Interviewer: The target is a NUDIX domain-containing protein from Bacillales: MIRTVSLCVIRRGEELLLEEFFDEDVGITYYRPIGGTVEYGESSKITVIREVKEEIDADISEPILIGIIENIFNYQDQIGHENDFIYEAELNL

The starting design is an 87-residue minibinder: REPERVLVARKEPVDPEEAARARAAAEAARDAGRLGPGRIALPSDDPNVVSRWYVPDEDGDEAPLYIRLRDDDGRLRVFRVRPIPAQ

A model of the two together, with the target as the first chain:
Amino acid sequence: MIRTVSLCVIRRGEELLLEEFFDEDVGITYYRPIGGTVEYGESSKITVIREVKEEIDADISEPILIGIIENIFNYQDQIGHENDFIYEAELNL
Amino acid sequence: REPERVLVARKEPVDPEEAARARAAAEAARDAGRLGPGRIALPSDDPNVVSRWYVPDEDGDEAPLYIRLRDDDGRLRVFRVRPIPAQ
């Protein structure tokens, strides 16, 4: 199955917000911009707005689409496949 | 699946030689199985697309993030992104 993911680079100058993850299979901590899976019937833009609200209870400026990343990888002898919509925004303080 | 937490990180631009080394290191780590499941596959060598990849550090307990994004001047640059320590 191909997943659609939406990620939002939330920046202020040279600083940005990241989600921190721990991968137990390899013992590695890694990071990505805030976001998540695009759900059926939801646009990628609304997804990042919703995910930021859920993760940190914050509102953001109108997200701007800045790119799409094709992410094809191996996972436990299976192919993982996702398309990442990459947005940029600022926190509304 | 769920993040451990959200944190602040700092992006620092890297020169093209460091960007190339970081990409090659990410490819080597992926080929050796060190990036684990759920890590990104590297995009093509197209320098005109947004991209992200990871390079596990030498100790193997953290994988710093690299991102290619447009900077304020409208040009794509590669940044090394590191969490800001809680201190």
């Amino acid at each position: 199955m191909i997943r659609t993911v939406s990620l939002c680079v939330i920046r202020r100058g040279e600083e940005l917000l990241l989600e921190e993850f721990f991968d137990e299979d390899v013992g590695i901590t890694y990071y990505r911009p805030i976001g998540g899976t695009v759900e059926y019937g939801e646009s990628s833009k609304i997804t990042v707005i919703r995910e930021v609200k859920e993760e940190i209870d914050a509102d953001i400026s109108e997200p701007i689409l800045i790119g799409i990343i094709e992410n094809i990888f191996n996972y436990q002898d299976q192919i993982g496949h996702e398309n990442d919509f990459i947005y940029e925004a600022e926190l509304n303080l | 699946r769920e993040p451990e937490r959200v944190l602040v990180a700092r992006k620092e631009p890297v020169d093209p030689e460091e960007a190339a080394r970081a990409r090659a290191a990410a490819e080597a780590a992926r080929d050796a199985g060190r990036l684990g499941p759920g890590r990104i596959a590297l995009p093509s060598d197209d320098p005109n697309v947004v991209s992200r990849w990871y390079v596990p550090d030498e100790d193997g307990d953290e994988a710093p993030l690299y991102i290619r994004l447009r900077d304020d001047d409208g040009r794509l640059r590669v940044f090394r992104v590191r969490p800001i320590p809680a201190q």

Where do they meet?

Designer: The binder's first strand, residues 4 to 11, pairs backbone to backbone with target E14, L16, L18 and E20. Its second strand faces target Y31, I69, E82 and D84, while its loops reach target T29, Y30 and N71 to Y75. All structures and binding changes here are computed predictions, with nothing measured in a lab.

Interviewer: Does L35->F + G38->R + A41->L, in a binder loop, leave binding intact?

Designer: No, predicted binding is badly impaired. F35 finds target F73 and N74, but R38 only grazes the surface, and L41 trades alanine's backbone hydrogen bond with target N71 for contact with I69. Three larger side chains may displace the loop.

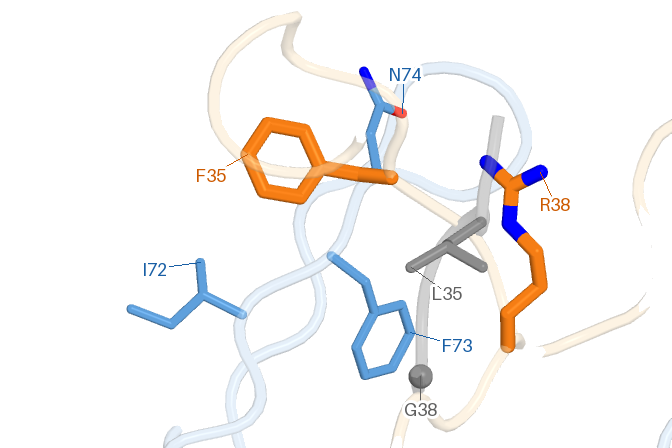
L35->F and G38->R near target I72, F73 and N74, with the old binder laid onto the new pose, old side chains gray, new ones orange and target residues blue. The close-ups each come from a single predicted structure, whose polar contacts are dashed; the discussion ignores those that don't recur across predictions.

Interviewer: Can the loop replacements G36->S + I40->T + A63->L be regarded as beneficial?

Designer: No, they are predicted to be very detrimental. S36 meets target Y75 and T40 stays marginal. L63 rests against target I28, but binder residues 61 and 63 both lose their backbone bonds to target T29, a plausible cause.

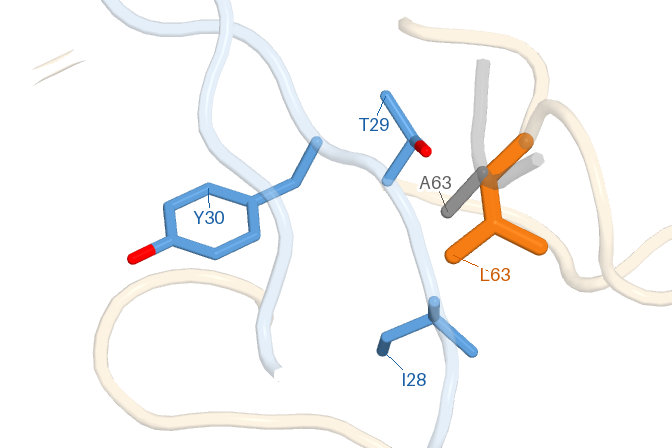
A63->L beside target I28, T29 and Y30.

Interviewer: Following R10->N + K11->R + P56->R, how does the binder compare with the starting design?

Designer: It is predicted to bind far worse, with no reliable placement on the target. N10 removes the charge that paired with target E15, R11 preserves a positive charge, and R56 replaces a rigid loop proline. Their effects cannot be separated.

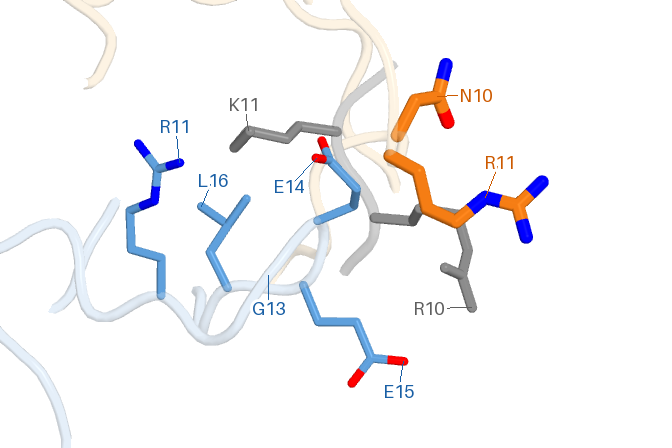
K11->R and R10->N near target R11 and G13 to L16, with the mutant laid onto the earlier pose.

Interviewer: Does Y54->N, in the second strand, bind less or more avidly?

Designer: More avidly in the prediction, so it becomes the current lead. Asparagine gives up tyrosine's packing against target Y30 and Y31 but still hydrogen-bonds to the Y31 backbone. Binder R52 now reaches target L7, and binder V81 reaches target L18. Perhaps the smaller side chain lets the surfaces settle together.

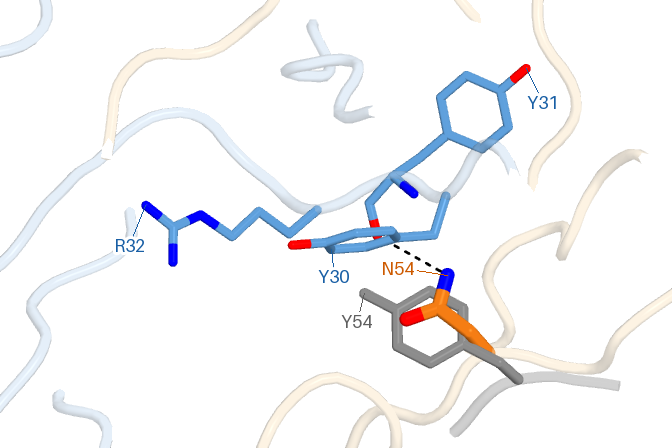
Y54->N beside target Y30, Y31 and R32.

Interviewer: How does L7->F + K11->E + S51->T stack up against the current lead?

Designer: Far behind in predicted binding, without a dependable pose. E11 puts an acid where lysine formed a salt bridge with target E14, and F7 adds bulk where leucine lay against target L18 and E20. Either could disturb the strand pairing, while position 51 had little contact to lose.

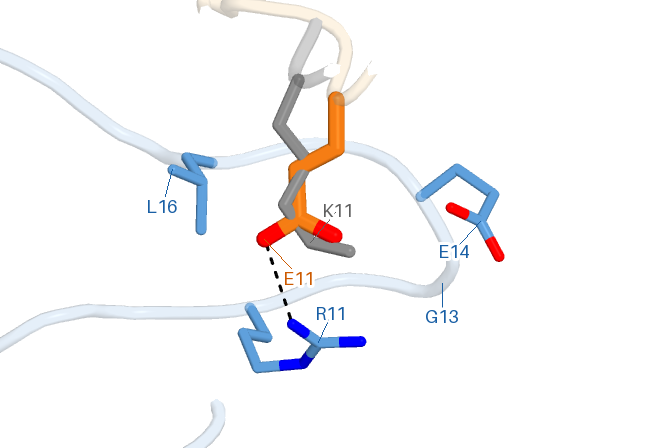
K11->E near target R11, G13, E14 and L16.

Interviewer: Does K11->M + L42->E + E62->R tend to improve or spoil binding?

Designer: It is predicted to improve it, and all three carry forward. M11 loses the salt bridge to target E14 but escapes repulsion from target R11. In the loops, E42 gains a backbone bond to target E70, and R62 keeps the hydrogen bond to target Y31 while adding a salt bridge to E20. That charge reversal suits an acidic surface, though its share is unknown.

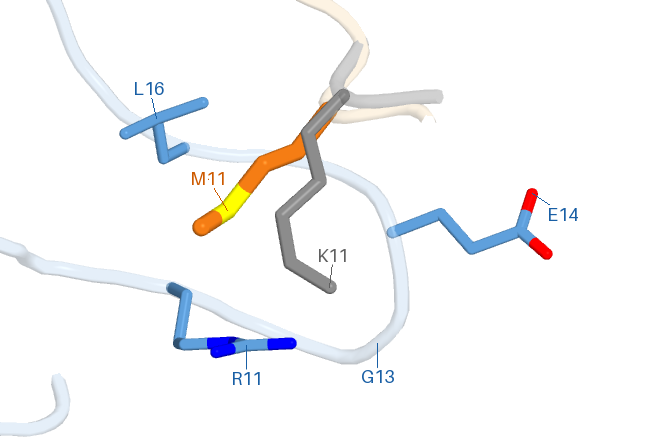
K11->M near target R11, G13, E14 and L16.

Interviewer: Does R39->K leave binding intact?

Designer: Yes, predicted binding is essentially untouched, so the current lead stays. Lysine loses arginine's hydrogen bond to target Y30 but keeps the packing there and the salt bridge to D23. Either positive side chain seems to serve this loop.

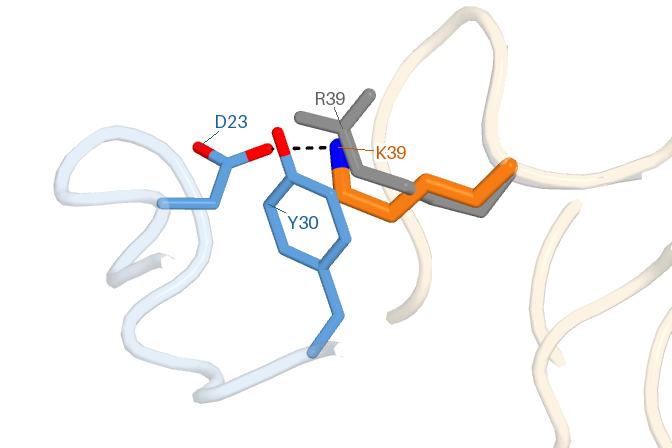
R39->K beside target D23 and Y30.

Interviewer: Can R1->Q be regarded as beneficial?

Designer: No, it is inconsequential in the prediction and is not kept. At the binder's tip, arginine only brushes target F21, and glutamine makes similarly faint contact with target R3, F21 and Y30.

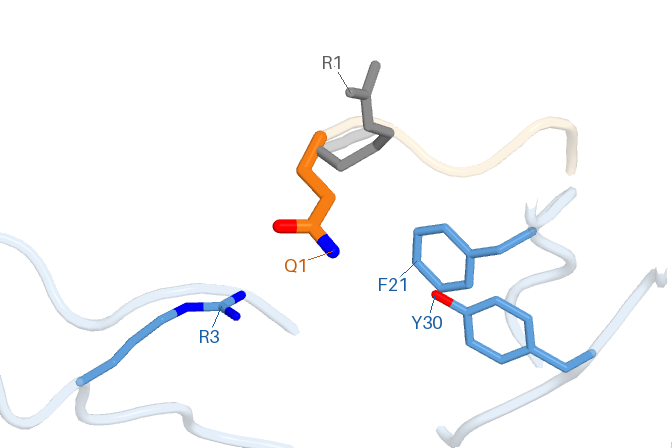
R1->Q near target R3, F21 and Y30.

Interviewer: Following the strand replacements V6->I + R52->H + L65->A, how does the binder compare?

Designer: Its predicted binding is much worse. H52, shorter and mostly uncharged, loses arginine's salt bridges to target E82 and D84. A65 loses leucine's packing on target P33, and I6 shifts from target I34 toward E19 and E55. I suspect the salt bridges, but nothing isolates them.

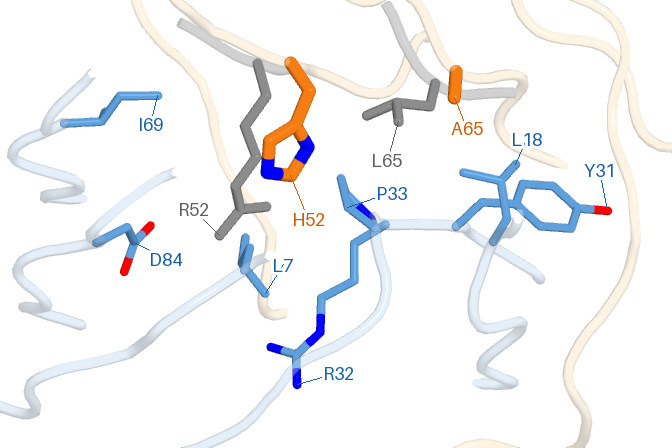
R52->H and L65->A among target L7, L18, Y31, R32, P33, I69 and D84.

Interviewer: Does R1->Q + M11->R + R39->K bind less or more avidly?

Designer: More avidly, as modelled, making this the current lead. Binder R11 restores the salt bridge to target E14 and still packs against target L16 and R11, despite the latter's like charge. Binder D72 also pairs with target R11. The other two replacements were neutral alone, which points toward position 11.

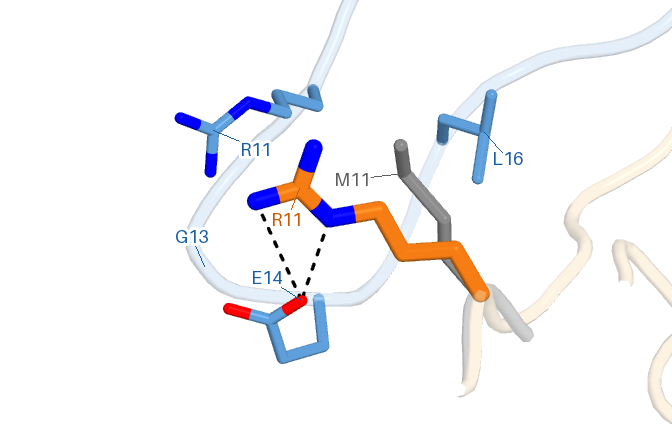
M11->R near target R11, G13, E14 and L16.

Interviewer: How does E2->K stack up?

Designer: Roughly level in predicted binding, so the current lead stands. Both side chains merely skim target F21, which probably explains why reversing the charge matters so little.

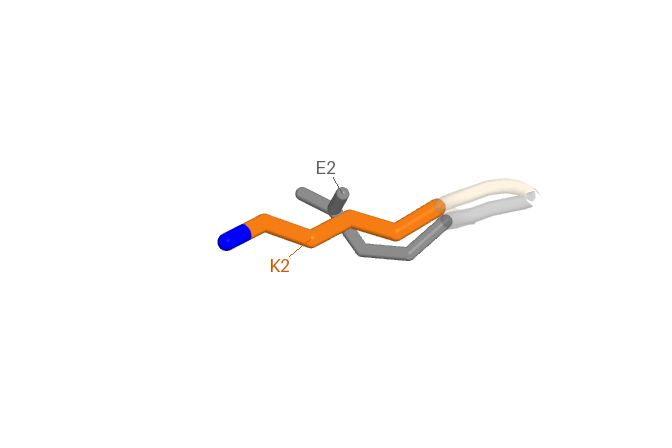
E2->K, with no target residue close enough to be drawn.

Interviewer: Does V8->P + R11->M + I40->A tend to improve or spoil binding?

Designer: It is predicted to spoil it. M11 gives up the salt bridge to target E14, and P8 loses valine's packing on target E15, besides being an awkward residue for a strand. Position 40 remains peripheral, although nearby backbone bonds to target N71 and I72 disappear.

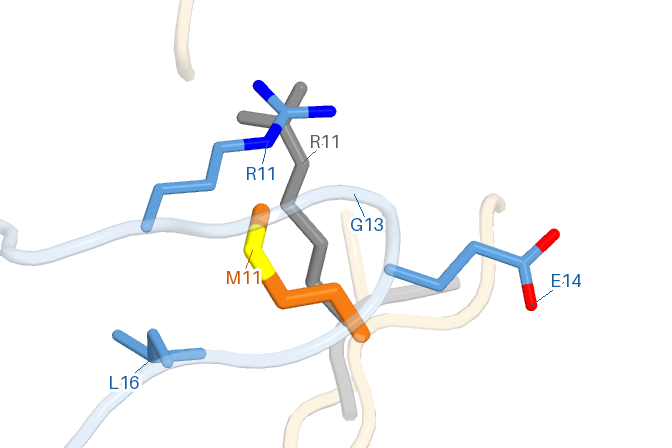
R11->M near target R11, G13, E14 and L16.

Interviewer: Does P37->V + K39->Y + A63->Q leave binding intact?

Designer: No, predicted binding falls sharply. V37 leaves proline's place against target F73 and Y75, Y39 loses the salt bridge to target D23, and binder E42 lets go of target N71 and I72. Q63 keeps its backbone bond to target T29, so the trouble may lie around binder residues 37 to 42.

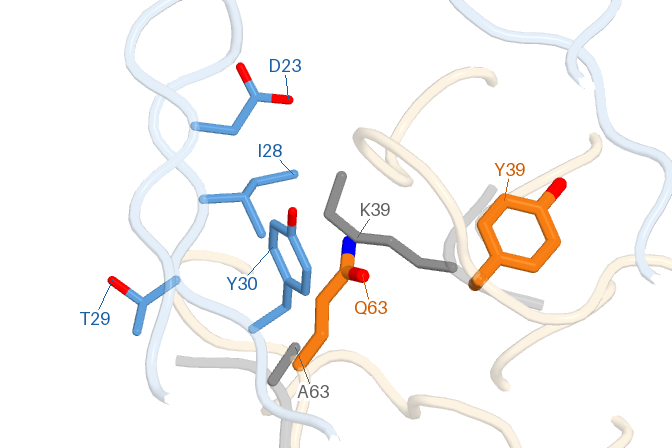
K39->Y and A63->Q near target D23, I28, T29 and Y30.

Interviewer: Can R11->M on its own be regarded as beneficial?

Designer: No, it is detrimental in the prediction. Methionine keeps the backbone bond to target E14 and the packing on L16, but cannot form the salt bridge. This isolates position 11 and suggests that attraction to target E14 outweighs repulsion from target R11. The earlier gain with methionine may therefore have come from its companion replacements.

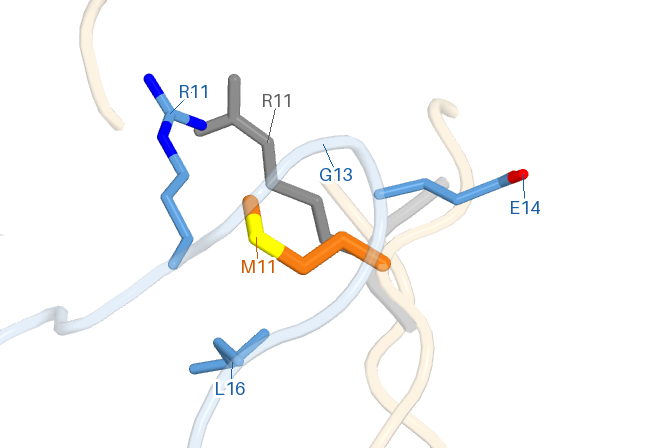
R11->M alone, near target R11, G13, E14 and L16.

Interviewer: Following Q1->S + E4->Q + P56->S, how does the binder compare?

Designer: It is expected to bind far worse. Q4 hydrogen-bonds to target E19 but loses the backbone pairing with E20, while binder P3 slips off target E19 and F21. S56 loses proline's contact with target I28, and S1 has no steady partner. The start of the strand appears to shift.

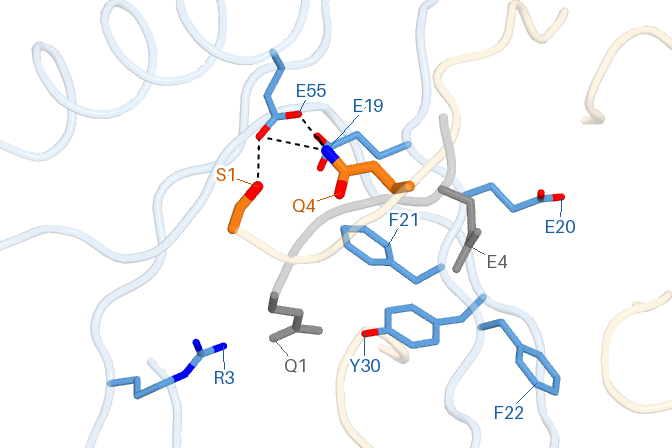
E4->Q and Q1->S near target R3, E19 to F22, Y30 and E55.

Interviewer: Does R11->D + A63->R + D72->Q bind less or more avidly?

Designer: Much less avidly, by the prediction, and no convincing pose emerges. D11 would face the like charge of target E14, Q72 removes the acid that paired with target R11, and R63 adds bulk beside target I28 and T29. Any of these could contribute.

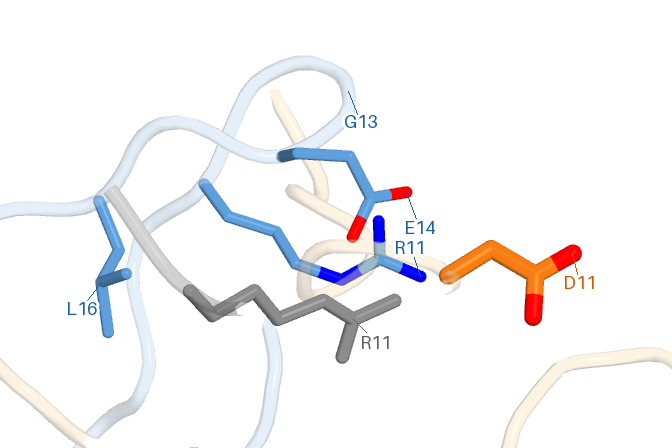
R11->D near target R11, G13, E14 and L16, with the mutant laid onto the earlier pose.

Interviewer: How does R5->Y + A63->G + L65->F stack up?

Designer: Far behind in computed binding. Y5 keeps the backbone bond to target E20 but loses the salt bridge. G63, more flexible than alanine, loses its hold on target I28 and T29. F65 spreads across target L18 and Y31 to P33, yet that extra packing does not rescue the mutant.

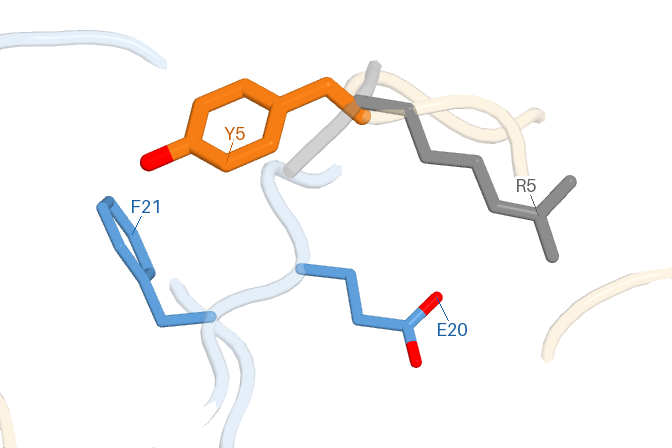
R5->Y beside target E20 and F21.

Interviewer: Does P3->N + R11->N + K39->N tend to improve or spoil binding?

Designer: It spoils predicted binding severely. N11 and N39 cannot form the salt bridges to target E14 and D23. N3 loses proline's packing on target E19, F21 and E55, while binder E4 unpairs from target E20 and sits near the like-charged E19 and E55. Short, neutral side chains seem to offer too little here.

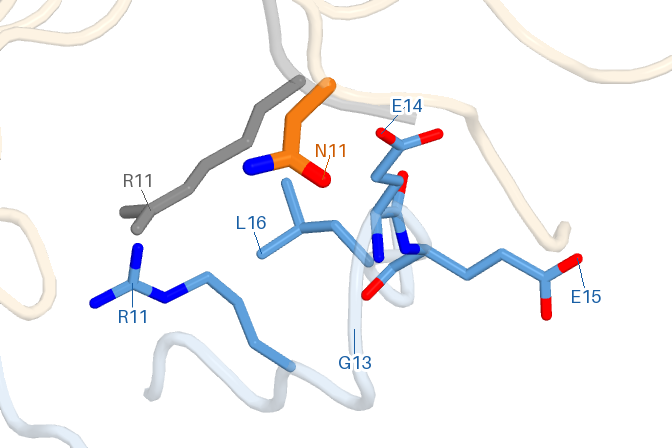
R11->N near target R11 and G13 to L16.

Interviewer: Does R34->W + E42->M + D61->S leave binding intact?

Designer: No, predicted binding is impaired. S61 preserves the backbone bond to target T29, and W34 loses only glancing contacts. M42 loses its bonds to target N71 and I72. Those involved the backbone, so any side-chain effect is probably indirect, through the loop's shape.

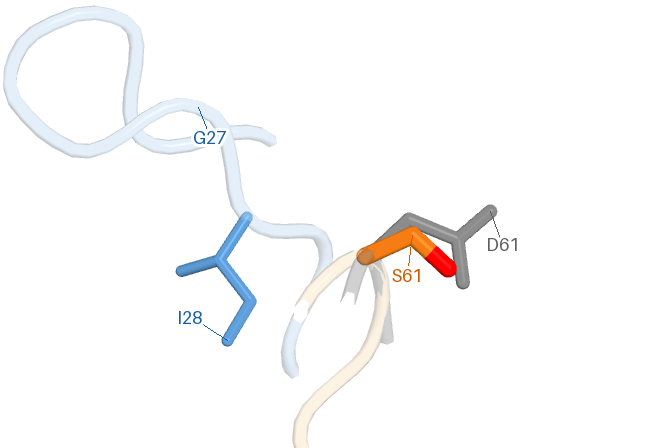
D61->S near target G27 and I28.

Interviewer: Which design comes out best overall?

Designer: The one carrying R1->Q + K11->R + R39->K + L42->E + Y54->N + E62->R relative to the start. It is predicted to bind far better than the starting design, with a confidently modelled interface.

Its sequence is: QEPERVLVARREPVDPEEAARARAAAEAARDAGRLGPGKIAEPSDDPNVVSRWNVPDEDGDRAPLYIRLRDDDGRLRVFRVRPIPAQ

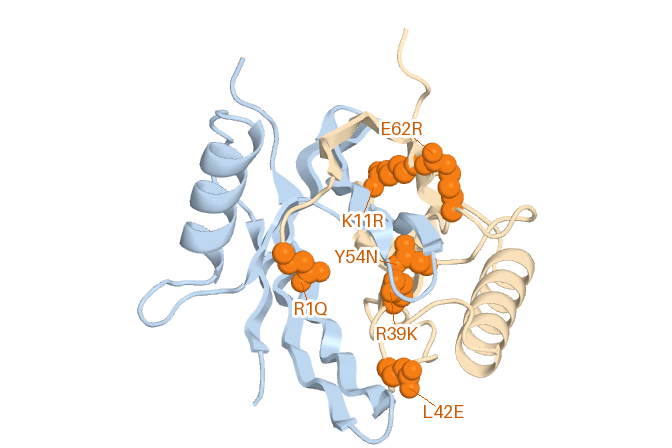
The whole final complex, with the target pale blue, the binder pale orange and side chains that differ from the start as orange spheres.

Interviewer: What does this target want from a binder?

Designer: The predictions favor a binder strand paired along target E14 to E20, with P3 just ahead of it and nonpolar V6, L7 and A9 against target I34, I56 and L18. They also favor positive side chains facing the target's acids: binder R5 and R62 at E20, R10 at E15, R11 at E14, lysine or arginine 39 at D23, and R52 at E82 and D84. Binder D72 supplies the opposite charge for target R11.

Binder loops should keep their backbone bonds to target T29, N71 and I72, with binder P37 against target F73 and Y75. The clearest single preferences are asparagine over tyrosine at binder position 54 and arginine over methionine at 11, while positions 1 and 2 look tolerant.

The predictions argue against acids at binder position 11, removing salt-bridging charges, and replacing P3, P37, P56 or A63. Those warnings come mostly from combined replacements, so each is less certain individually.